Edits to a minibinder against a Blastopirellula protein

The target was a carboxypeptidase regulatory-like domain-containing protein from Blastopirellula, possibly a single domain of it.

Target sequence: MGASGCNATSGPPTGVVQGQVTFDGKPVTNGDITFYSGELGSGISEALDADGKYVTQTPIRTGSYTVTILPPSQPPPEDPRQLIVRVVSKDIPAKYRDPKKSGLRIDVREGDNSFDIEMSE

Starting binder: GMTFKELLEKAIKDMKEFIKLQIKLGDTAFLLAKEFVKEIDPEKIKSPKELREYLEKNVPENVNGLKMMRRFFLVYLDEWEEEQKKNQ

Co-folded model of the target and the binder:
Amino acid sequence: MGASGCNATSGPPTGVVQGQVTFDGKPVTNGDITFYSGELGSGISEALDADGKYVTQTPIRTGSYTVTILPPSQPPPEDPRQLIVRVVSKDIPAKYRDPKKSGLRIDVREGDNSFDIEMSE
Amino acid sequence: GMTFKELLEKAIKDMKEFIKLQIKLGDTAFLLAKEFVKEIDPEKIKSPKELREYLEKNVPENVNGLKMMRRFFLVYLDEWEEEQKKNQ
């Protein structure tokens, strides 16, 4: 298997992110985690499971992402201009919901990435 | 009728108001949409095709809050395009 490599990839490099989200040491099980980079035009939201764990179901581009933790999503209304009232969540402090205040960032590398989040008041 | 530029300016204005109200009603996924909508420049998007391309390139489909913003623009554009057909 000599001279010619099969290690070249086509397309932009991507990574998968997995981890656990906790609040005061307890898993957050009623929420979503969001990764977003405006610079890359790339992002994903994933539901947290019964253990507060997540994995990005689709690899995302490598680069720097702002991370937020949000109350769980609901199906959008058929008319996107229809306002909906959302139940107020007690388990996710407001700062972690706001991309300007969350303080949560990850540099996604090619391949597997681990990112555990401990939230507090 | 309304020109394409006027449509886009109205859609941006209405989206900013919708985001404000939706955040007030507890949908904090729209905090990300609030930051994103500031980047849309109606002087740079001159046609329906350019708007669709902009949304495809810059608005990730699988991010909560941004998915709705994408649909919001498309409803405005679809309705305007229908109105243009009636005026032929």

All structures and outcomes below are computed predictions, and real binding may differ.

The first mutant changed the binder from E to A at position 35 and N to E at position 64. E35 had rested against target K100, while loop residue N64 hydrogen-bonded to target D32 and the S45 backbone. It greatly underperformed the starting design in silico, with no reliable binding pose. A carboxylate beside D32 may have been repelled.

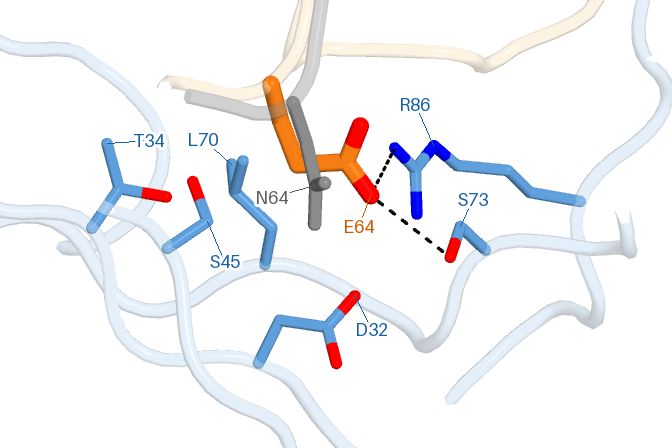
N to E at position 64 near target D32 and S45, with the old side chain gray, the new one orange and target residues blue. Dashes in these pictures mark polar contacts in a single prediction; the text goes by what most predictions agree on, which may be fewer bonds.

Another mutant combined D to W at position 27, which had touched target R86, with E to I at position 79, which had formed a salt bridge with target R81. It was a far poorer predicted binder and could not be placed confidently. Both edits removed a negative charge near an arginine.

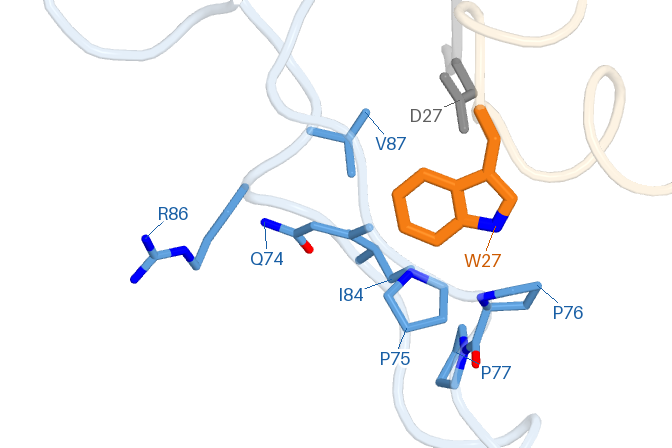
D to W at position 27, with target I84, R86 and V87.

Q to E at position 22 accompanied M to V at position 68. Q22 had hydrogen-bonded to the target's I84 backbone, and M68 lay against target P76, P77 and P80. The pair was predicted to impair binding severely and left the pose uncertain. Glutamate lacks the amide donor, and valine may have been too short.

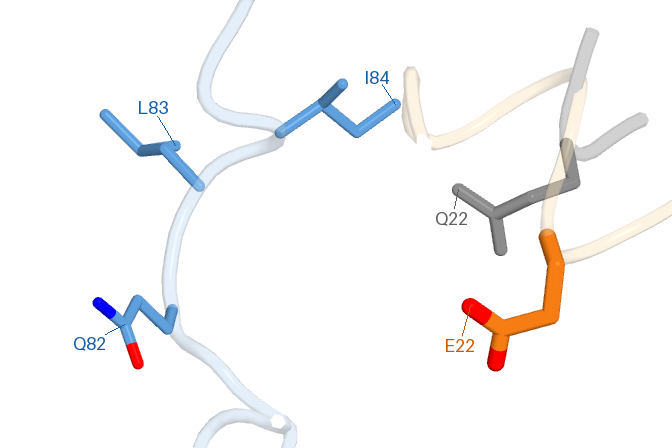
Q to E at position 22, with target Q82, L83 and I84.

L to P at position 31 was tried with P to K at position 60. L31 had touched target D98, and P60 sat against target Y36, G41 and S42. This mutant underperformed badly in silico, without a dependable pose. Proline may have distorted the second helix, or its removal loosened the loop.

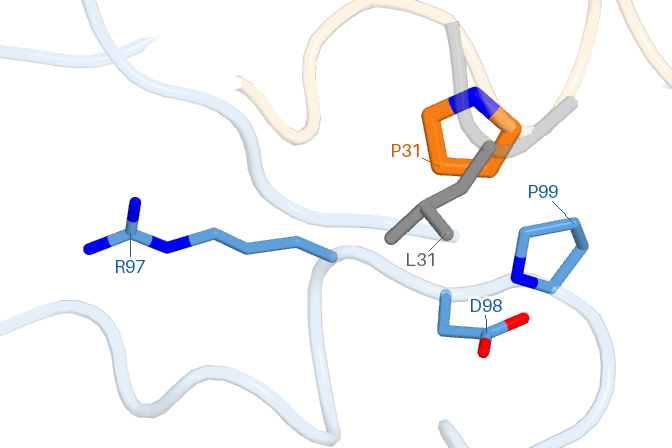
L to P at position 31, with target R97, D98 and P99.

Next came A to Y at position 29, which had grazed target L70, and M to Y at position 68, beside the target's prolines. The result was a poorer predicted binder with no well-defined placement. Either ring may have crowded the interface.

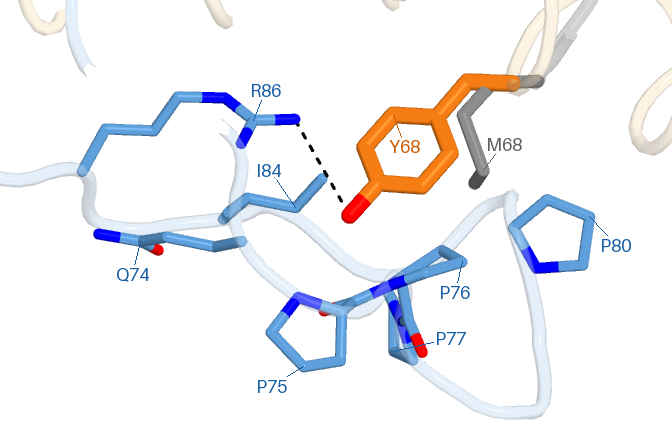
M to Y at position 68, with target P76, P77 and P80.

In the fourth helix, R to V at position 71 joined V to S at position 75. Both old residues had touched target P80, and R71 hydrogen-bonded to the target backbone at P77 and E78. Predicted binding was impaired and the pose was unresolved. Valine cannot make those side-chain bonds, and serine offers less nonpolar surface.

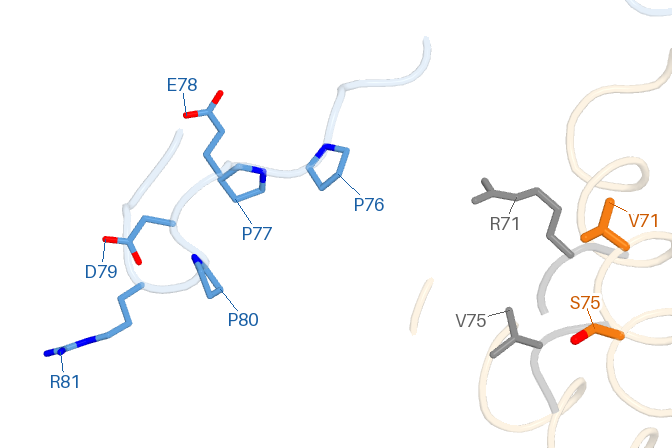
R to V at position 71 and V to S at position 75, with target P77, E78 and P80.

D to N at position 27, beside target R86, was paired with M to Q at position 68, against the target's prolines. This mutant greatly outperformed the starting design in silico and became the best design so far, so both edits were carried forward. Q68 hydrogen-bonded to the target's P80 backbone, N27 only brushed target I84 and V87, and binder L25 lost its backbone bond to target R86. Glutamine plausibly supplied methionine's reach plus a polar tip, although neither edit was tested alone.

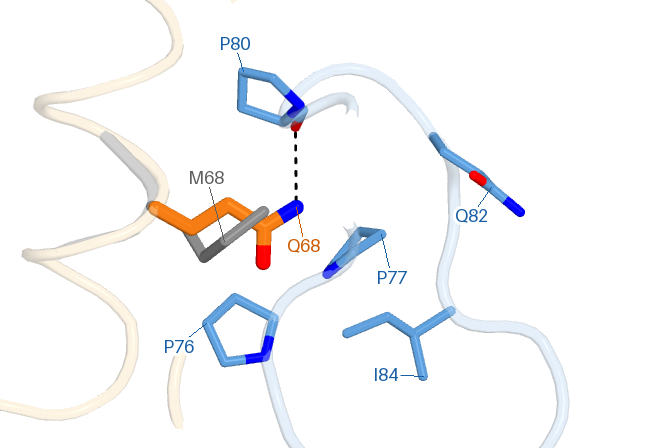
M to Q at position 68, with target P76, P77 and P80.

On this background, E to D at position 35, beside target K100, came with V to L at position 63, against target G43 and I44. The mutant fell far below the best design so far in predicted binding and lacked a trustworthy pose. Even these conservative edits may have upset the fit by changing side-chain length.

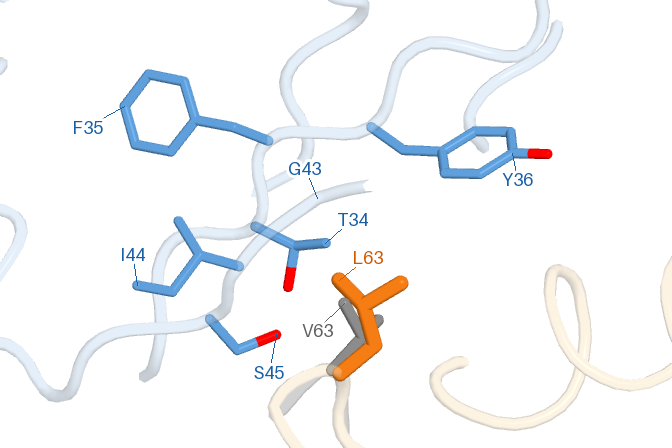
V to L at position 63, with target G43, I44 and S45.

L to Q at position 31, which now touched target R97 and D98, was combined with E to H at position 79, the partner of target R81. Binding was predicted to suffer greatly, and no convincing complex emerged. Loss of the nonpolar contact or the salt bridge could have been responsible.

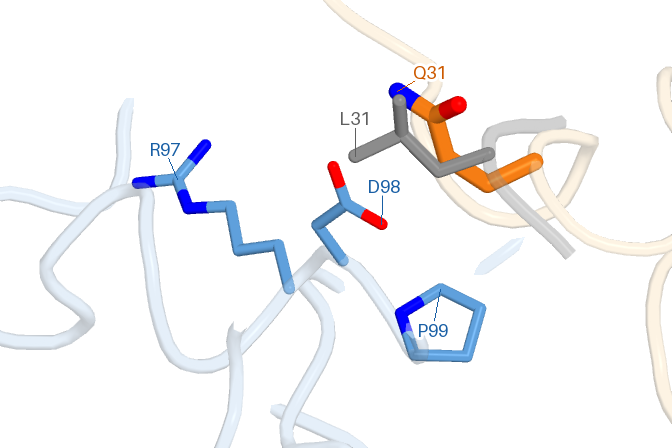
L to Q at position 31, with target R97, D98 and P99.

A further mutant restored N to D at position 27, near target I84 and V87, and made V to S at position 63, on target G43 and I44. It underperformed markedly in silico. D27 formed a salt bridge with target R86, but S63 merely skimmed target S45. Binder L32 and N62 gained contacts around target G43, while binder T28 and L31 lost theirs around target R97. The salt bridge apparently could not offset this rearrangement.

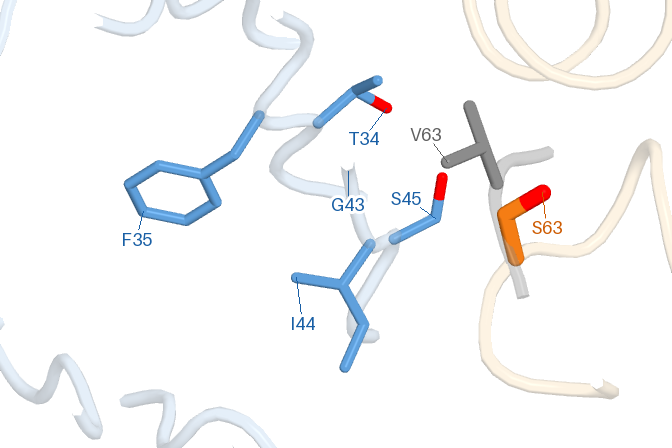
V to S at position 63, with target G43, I44 and S45.

P to T at position 60 accompanied F to Q at position 72. P60 had covered target Y36 and G41 to G43, and F72 lay against target R81. This was a much poorer predicted binder of uncertain orientation, perhaps because both nonpolar rings gave way to polar groups.

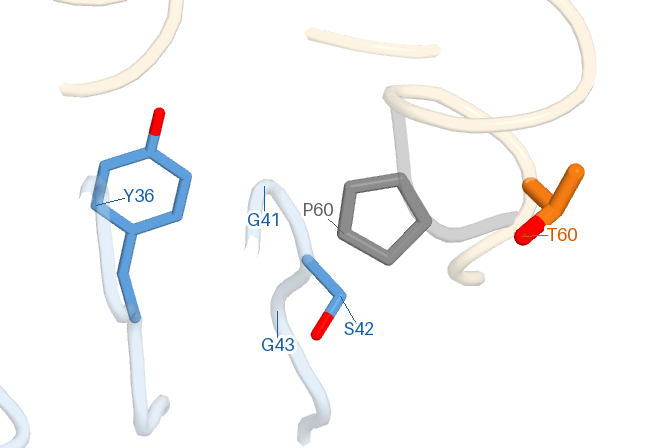
P to T at position 60, with target Y36, G41, S42 and G43.

F to M at position 36 and P to R at position 60 both lay near target Y36, which binder F36 had scarcely reached and P60 rested on. Together they were predicted to impair binding sharply, leaving no credible pose. As with lysine and threonine, losing proline's compact rigidity may have mattered.

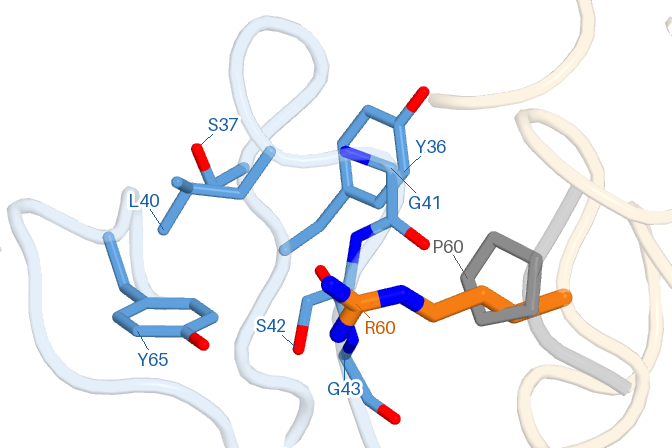
P to R at position 60, laid onto the earlier design's pose, with target Y36, G41 and S42.

L to G at position 31, against target R97 and D98, was joined by E to Q at position 79, opposite target R81. The mutant underperformed heavily in silico and was not reliably docked. Glycine probably weakened both packing and helix, while glutamine kept glutamate's shape without its charge.

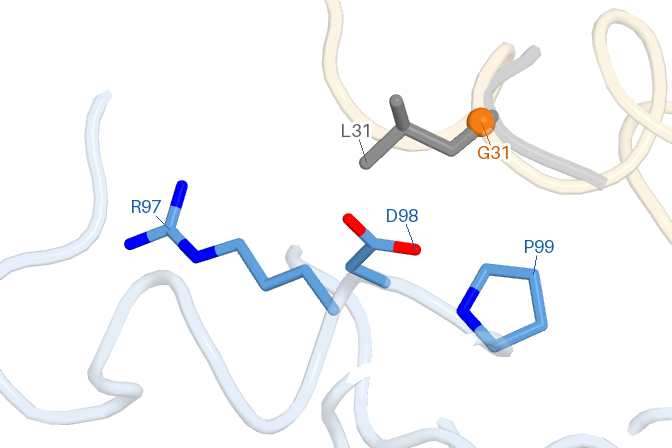
L to G at position 31, with target R97, D98 and P99.

A to Y at position 29, near target L70, returned alongside E to A at position 35, beside target K100. Predicted binding was far poorer, again without a secure pose. Added bulk or lost contact with the lysine might explain it.

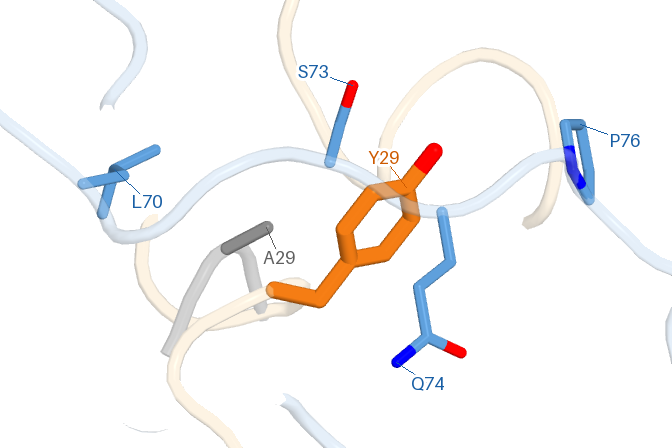
A to Y at position 29, laid onto the earlier design's pose, with target L70, S73 and P76.

F to L at position 18 came with F to S at position 72. Both rings had touched target R81, and F18 also met target Q82 and L83. The edits were predicted to impair binding substantially. L18 no longer reached Q82, and S72 hydrogen-bonded to the target's P80 backbone. Binder R71 lost its backbone bonds, and L31 left target R97. The rings probably helped hold this target loop in position.

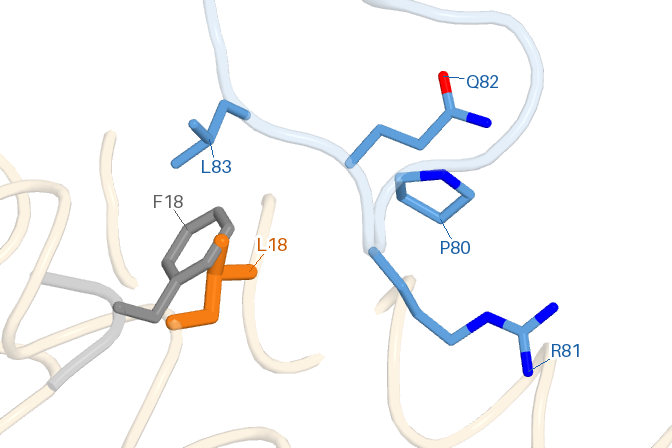
F to L at position 18, with target R81, Q82 and L83.

L to Q at position 21, against target L83, was paired with F to L at position 36, at the edge of target Y36. This mutant outperformed the best design so far in silico, and both edits were kept. Q21 still touched L83, L36 settled against Y36, and binder N62 gained contact with target I44. Leucine may have fitted the tyrosine better, but the contacts did not explain any benefit from Q21.

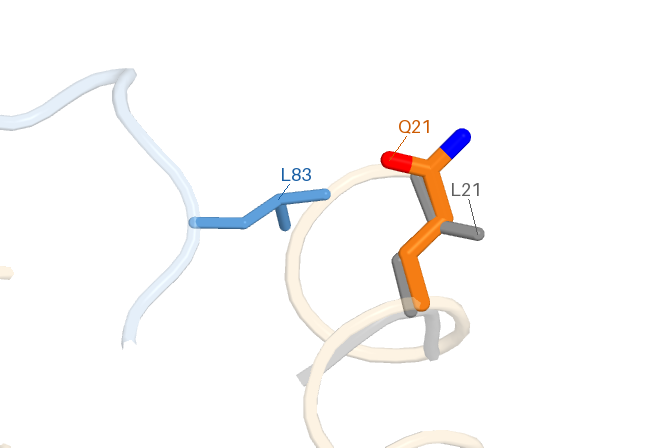
L to Q at position 21, with target L83.

The best design overall therefore carried Q21, N27, L36 and Q68. It was a far better predicted binder than the start, with a confidently modelled interface.

Final binder: GMTFKELLEKAIKDMKEFIKQQIKLGNTAFLLAKELVKEIDPEKIKSPKELREYLEKNVPENVNGLKQMRRFFLVYLDEWEEEQKKNQ

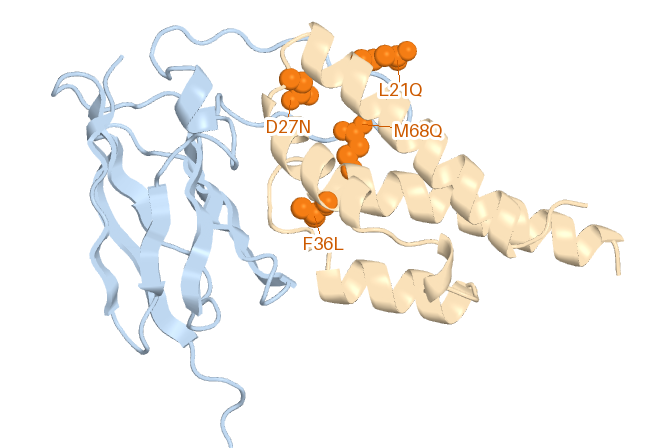
The final complex, with the target pale blue, the binder pale orange and side chains differing from the start as orange spheres.

Because every mutant held two edits, individual preferences remain inferences. Along the target's P76 to I84 loop, the predictions favored binder Q68 and R71 as donors to the backbone, F18 and F72 as aromatic packing partners, and an acidic E79 opposite target R81. Near target Y36 and G41 to S45, they favored nonpolar L36, rigid P60 and compact V63, with the N64 amide facing target D32. Along target R97 to K100, they favored nonpolar L31 and the long, acidic E35. They argued against bulky rings at binder positions 27, 29 and 68, acids at 22 and 64, helix breakers at 31, and giving up close packing for an extra salt bridge or hydrogen bond.